Side-chain swaps in a minibinder against Chitinophaga inorganic diphosphatase

The surface that the binder covered on Chitinophaga inorganic diphosphatase was a spread of strands and loops, rich in acidic side chains and dotted with nonpolar ones. The 65-residue minibinder laid its second helix across it.

Target sequence: MIIKELHVVIETPKGSSEKYDFDPVSRFFVMSQSLPAGMMFPFDMGFIPGTRAEDGNPFDVMVLSEFKTFTGCMIKCRLIGAIKAIVHEPDGVQVRWDRYIAVPFLSRVYKELDVVPDKLVRELEGFFMAYHGLEGRSFKPVGYLDAAPAYEQIKFV

Starting binder sequence: SYEEMSDDEKIAYAKREIAIARAQLKAVGNNDSPEAEELRHKLRVLRRKLYYYKRYRRIRRLLAQ

Co-folded model of the target and the binder:
Amino acid sequence: MIIKELHVVIETPKGSSEKYDFDPVSRFFVMSQSLPAGMMFPFDMGFIPGTRAEDGNPFDVMVLSEFKTFTGCMIKCRLIGAIKAIVHEPDGVQVRWDRYIAVPFLSRVYKELDVVPDKLVRELEGFFMAYHGLEGRSFKPVGYLDAAPAYEQIKFV
Amino acid sequence: SYEEMSDDEKIAYAKREIAIARAQLKAVGNNDSPEAEELRHKLRVLRRKLYYYKRYRRIRRLLAQ
């Protein structure tokens, strides 16, 4: 199967200590959270418009990029895989929460990257453990998907 | 319809459905049966919905201030 380009709309740029979320009703990107001092998003965070997960929201995606981005920009990307993860809610319920990973189609630094590297998994685990810990949740990677099976999980509407 | 519910109504609905599904899972014994598996799946989806409903409510409350 030929892997198609993904259109990713960036909500929160890499290096931001502020979280921005798109509100489809108002059509604004809203600054919804400020992280503790010294904490910042290690990758661009965004979503794939025109998709719908089981929870009714577009699929979220993380972009590994050498480019400077900004909230609201669209980047053409290729999917390189997904990190399967579980979030433990404070009430003991486990929530499956996969993280899809993409790179910009035009990246020169990452043009040959076609798997999710182990270093990325460790960096993500550290960040998301701290991030979810702010709300009393835990985060644990439990598996990885290559690009093709990860792409098959994405539901276009 | 769900699409016309307020953010608060969506949150309340999701909390009720989670409570019902948890009680049902306890009643069947949280075992390997297909019924228990279906209830565990339903809970996972409902918890993600609740998370996003709360996120959107927070965002919209910030916009209204």

All structures and binding changes here came from a model's prediction of each variant's interface, and none was measured. Each trial made one or more swaps in the template, the best design up to that point, and was compared with it.

Trial 1 swapped binder isoleucine 59 to lysine, and predicted affinity decreased sharply. The isoleucine had rested against the target's Asp21 and Val30, whereas the variant could not be placed reliably. A charged side chain probably suited the nonpolar Val30 poorly, even with an aspartate nearby.

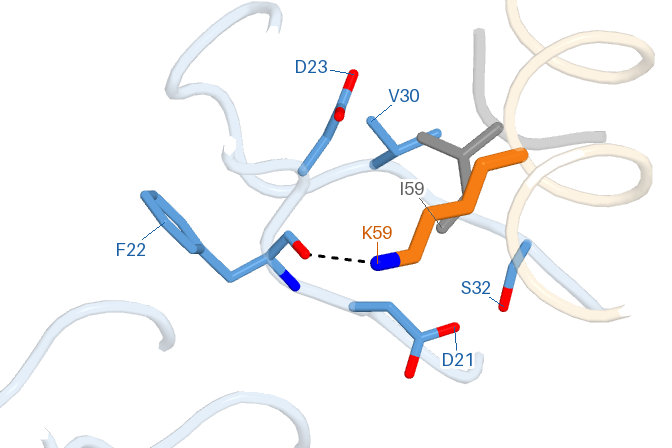
Binder isoleucine 59 (gray) to lysine (orange), with target residues including Asp21, Asp23 and Val30 in blue. The close-ups each come from a single predicted structure, whose polar contacts are dashed; a bond that most other predictions lack is treated as absent in the text.

Trial 2, arginine 48 to tyrosine, gave a predicted loss. The arginine had formed a salt bridge with target Asp55 and touched Val95. The variant's position on the target was uncertain, but tyrosine lacks the charge for that bridge, a likely cause.

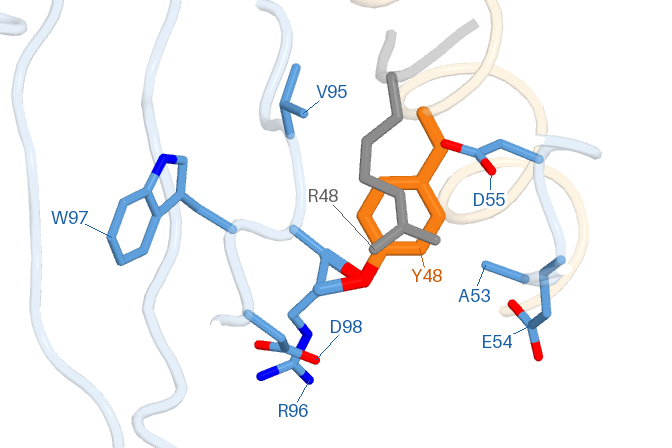
Arginine 48 to tyrosine, near target Asp55, Val95 and Trp97.

Trial 3 combined arginine 22 to lysine with arginine 60 to histidine, for a large predicted gain. In the binder's first helix, Arg22 had made no lasting contact, while Lys22 paired with target Asp91 and leaned on Val93. His60 replaced a salt bridge to target Asp23 with a hydrogen bond and stayed against Val25. Binder Arg44 also reached target Val95 and Arg96, and binder Arg48 reached Trp97. Neither swap could be credited alone, and both entered the template.

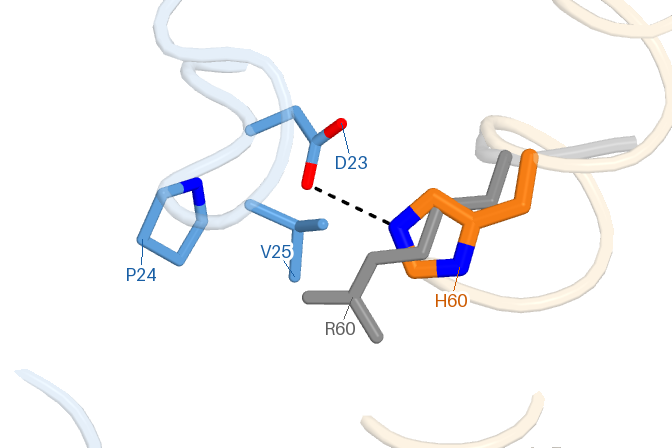
Arginine 60 to histidine, beside target Asp23, Pro24 and Val25.

In trial 4, tyrosine 56 to glutamate decreased predicted affinity. The ring had lain against target Pro24, but glutamate only grazed Asn57. Aromatic rings fit well against proline, and an added negative charge was probably unwelcome on this acidic surface.

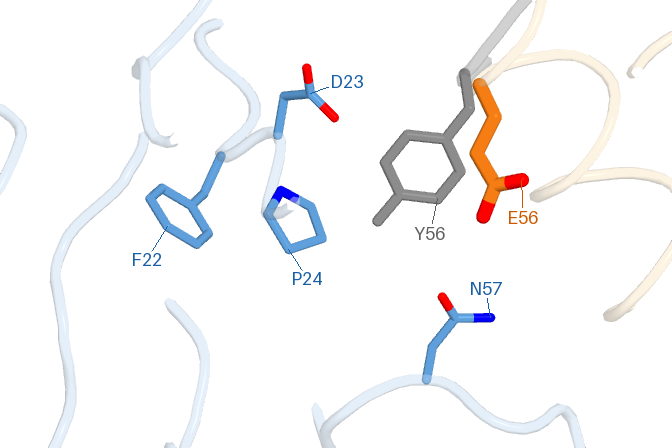
Tyrosine 56 to glutamate, with target Pro24 and Asn57.

Trial 5 changed valine 45 to glutamate and tyrosine 52 to glutamine, and the predicted loss was large. Val45 had touched target Glu54, while Tyr52 had nestled among target Asp55, Asn57 and Trp97 and hydrogen-bonded to Asp60. No dependable arrangement of the complex emerged. Repulsion from Glu54, removal of the ring, or both could have been responsible.

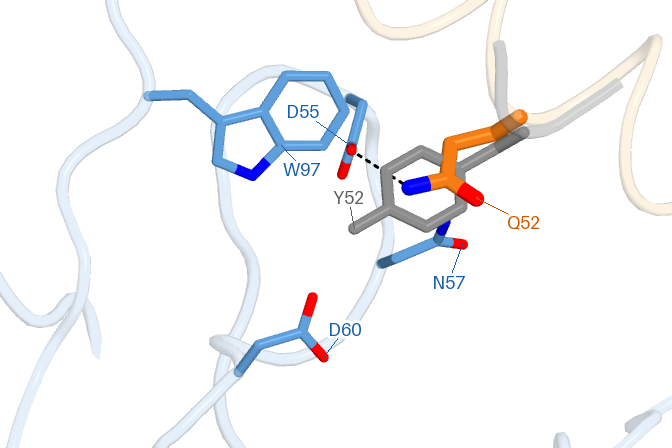
Tyrosine 52 to glutamine, among target Asp55, Asn57, Asp60 and Trp97.

Trial 6, lysine 49 to threonine with tyrosine 52 to arginine, also brought a large predicted loss. Lys49 had lain against target Asp55, and without it and the tyrosine the model could not settle on a placement. This trial and the previous one both removed Tyr52, suggesting that it mattered, though neither isolated it.

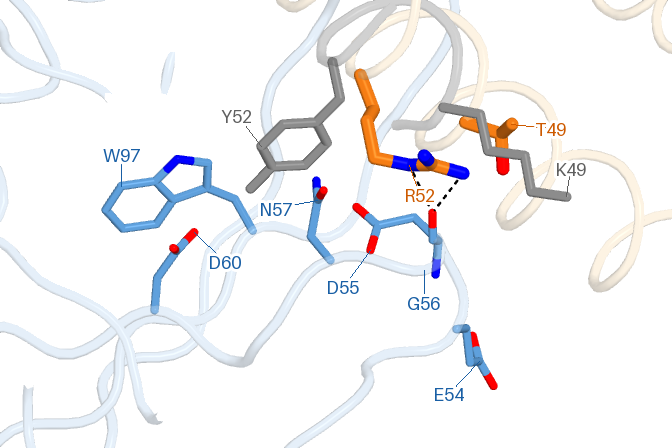
Tyrosine 52 to arginine and lysine 49 to threonine, near target Asp55, Asp60 and Trp97.

With arginine 47 to tyrosine in trial 7, predicted affinity increased. Both side chains lay along target Glu89, Val93 and Val95, but a hydrogen bond to Asp91 replaced the salt bridge. The ring may have covered the valines better while keeping a polar link. Tyr47 joined the template.

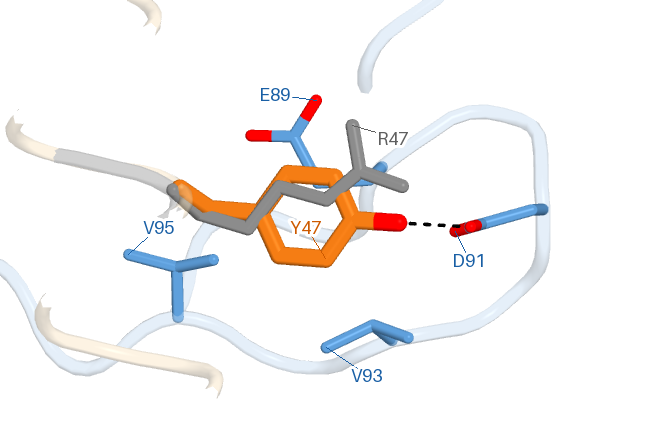
Arginine 47 to tyrosine, with target Glu89, Asp91, Val93 and Val95.

Trial 8 paired histidine 41 to arginine with arginine 48 to asparagine, and predicted affinity decreased steeply. Arg41 turned a hydrogen bond with target Glu54 into a salt bridge. Asn48 kept a hydrogen bond to the backbone of target Arg96 but lost the bridge to Asp55 and the contacts with Val95 and Trp97. Binder Tyr51 and Tyr52 also parted from Trp97. Together with trial 2, this pointed to the removal of Arg48 as the likelier cause.

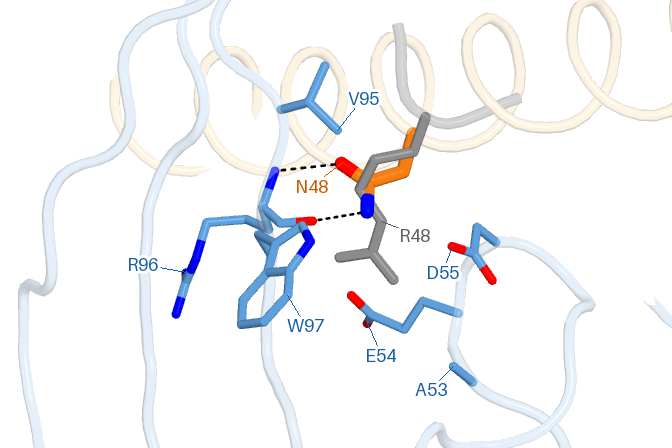
Arginine 48 to asparagine, near target Asp55, Arg96 and Trp97.

Trial 9, arginine 55 to lysine, left predicted affinity about the same. Either residue formed a salt bridge with target Asp21 while sitting near the like charge of Lys19. The template kept arginine.

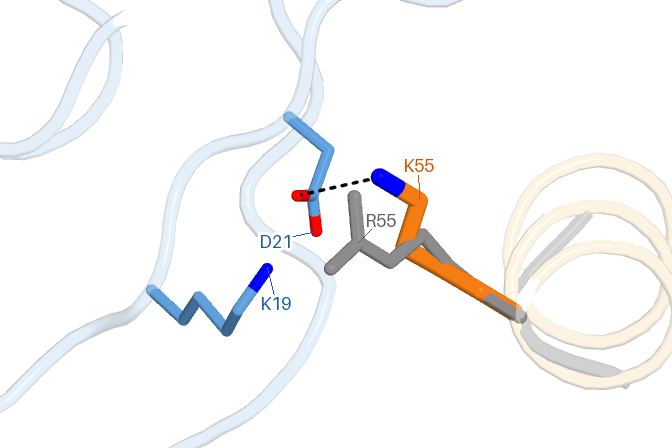
Arginine 55 to lysine, beside target Lys19 and Asp21.

Trial 10 swapped tyrosine 47 to histidine, with no clear predicted gain or loss. Histidine kept the contacts with target Glu89, Val93 and Val95 and the hydrogen bond to Asp91, so a smaller polar ring seemed sufficient. Binder Lys22 gained a hydrogen bond to the Asp91 backbone, and binder Arg44 lost touch with target Arg96. Tyr47 stayed.

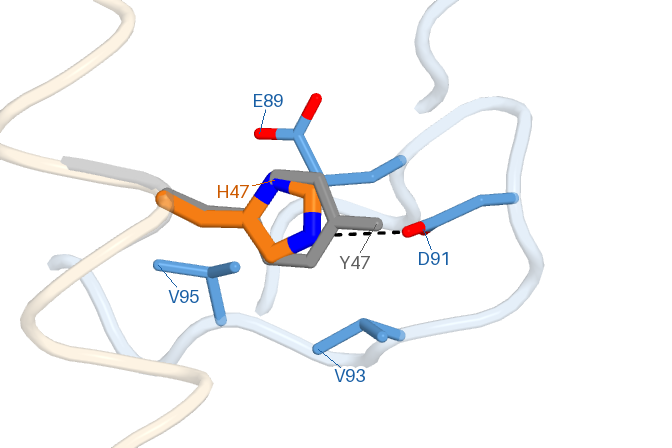
Tyrosine 47 to histidine, with target Glu89, Asp91, Val93 and Val95.

Arginine 44 to threonine, in trial 11, produced a predicted gain. Threonine still touched target Val95 and Arg96 and added a hydrogen bond to the Arg96 backbone. That bond may have helped, as may the removal of a positive charge beside a target arginine. Thr44 was carried forward.

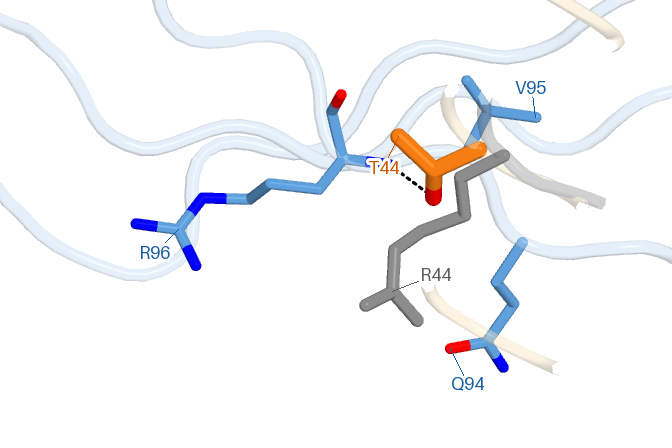
Arginine 44 to threonine, along target Gln94, Val95 and Arg96.

Trial 12 changed tyrosine 51 to phenylalanine and isoleucine 59 to phenylalanine, and predicted affinity decreased. Lacking the hydroxyl, Phe51 remained on target Trp97 but no longer reached Arg137. Phe59 kept target Asp21, Asp23 and Val30 and added Ser32, while binder Leu63 came off Val30, perhaps through crowding. New hydrogen bonds from binder Arg48 and Tyr56 apparently did not compensate, and either swap could have caused the loss.

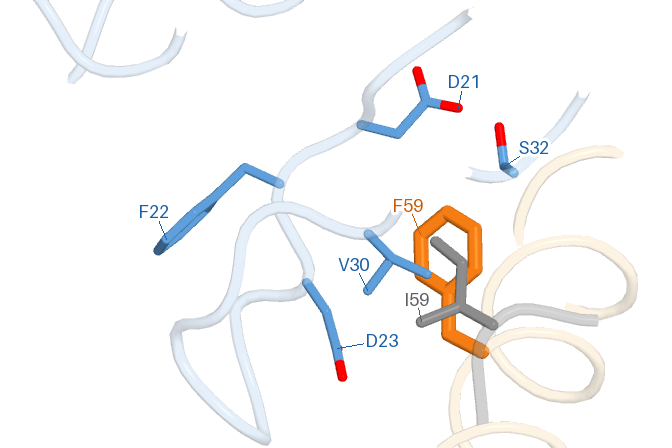
Isoleucine 59 to phenylalanine, among target Asp21, Asp23, Val30 and Ser32.

In trial 13, valine 45 to isoleucine with arginine 55 to lysine made little difference to predicted affinity. Ile45 met target Glu54 as valine had, and Lys55 preserved the bridge to target Asp21. Neither conservative swap was kept.

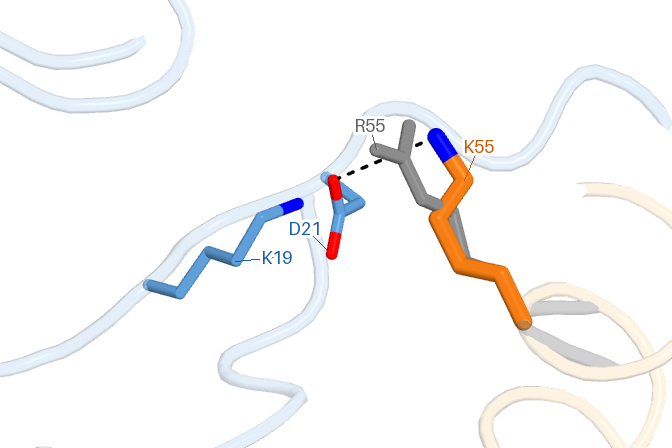
Arginine 55 to lysine, near target Lys19 and Asp21.

Trial 14 made the arginine 55 to lysine swap alone, and predicted affinity again held level. The contacts with target Asp21 and Lys19 were unchanged, and the result implied that Ile45 had also been roughly neutral.

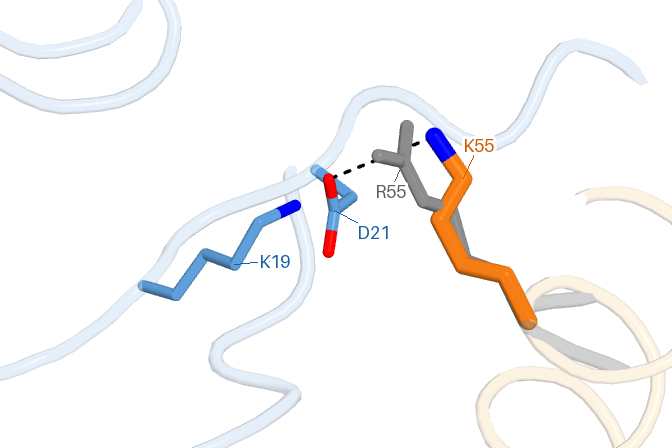
Arginine 55 to lysine, with target Lys19 and Asp21.

Trial 15, isoleucine 59 to valine, left predicted affinity essentially unchanged. The shorter side chain lost target Asp21 but retained Asp23 and Val30, which seemed to be enough. Binder Tyr56 gained a hydrogen bond to target Asn57 and binder Arg58 touched Ser32, while binder Tyr51 left Arg137. The template kept isoleucine.

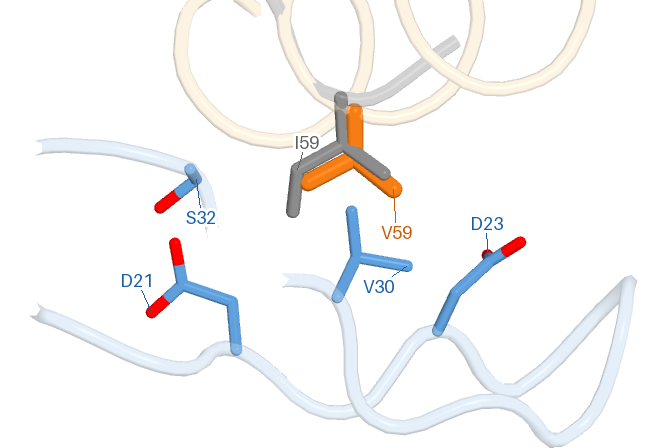
Isoleucine 59 to valine, among target Asp21, Asp23, Val30 and Ser32.

Trial 16 combined valine 45 to tyrosine with tyrosine 56 to asparagine, giving a predicted loss. Tyr45 reached target Asp55 as well as Glu54, but Asn56 left target Pro24 and found no stable partner. Binder Lys49 and Arg58 gained contacts, whereas Thr44 and His60 lost their hydrogen bonds and Tyr51 lost target Arg137. Removal of the ring at 56 was a plausible cause, given trial 4, though Tyr45 may have contributed.

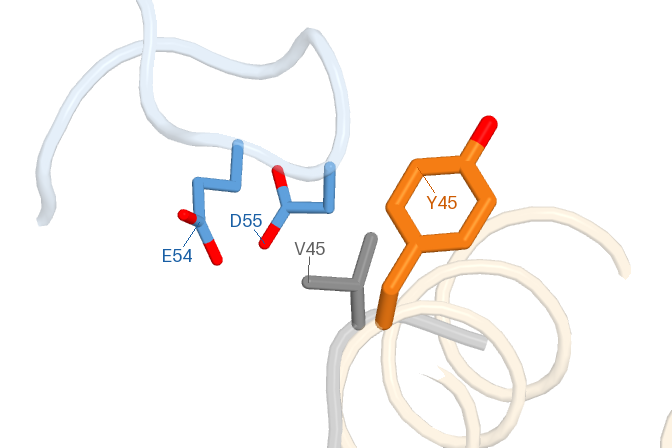
Valine 45 to tyrosine, beside target Glu54 and Asp55.

The best design was the template from trial 11, carrying Lys22, Thr44, Tyr47 and His60. It showed a large predicted gain over the start, and its interface was modelled with confidence.

Final binder sequence: SYEEMSDDEKIAYAKREIAIAKAQLKAVGNNDSPEAEELRHKLTVLYRKLYYYKRYRRIHRLLAQ

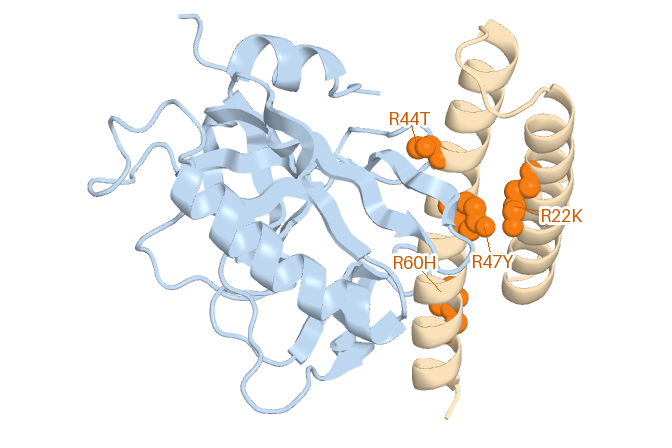
The final complex, with the target pale blue, the binder pale orange and side chains that differ from the start as orange spheres.

Overall, the predictions favored a helix that matched the target's acidic groups while covering the nonpolar patches between them. At its center they favored arginine at binder position 48, against target Asp55 and Trp97, with tyrosine at 52 and possibly 51, although those tyrosines were changed only in paired swaps. They also favored a ring at 56 against target Pro24, and isoleucine or valine at 59 over target Val30.

Around target Asp91 to Arg96, a hydrogen-bonding ring at binder position 47 and threonine at 44 both outranked arginine, so positive charge was not preferred everywhere. Binder Lys22 and His60 were favored as a pair, while 55 accepted arginine or lysine and 45 accepted valine or isoleucine. The predictions argued against lysine at 59, glutamate at 56 and replacing Arg48, and less directly against removing Tyr52.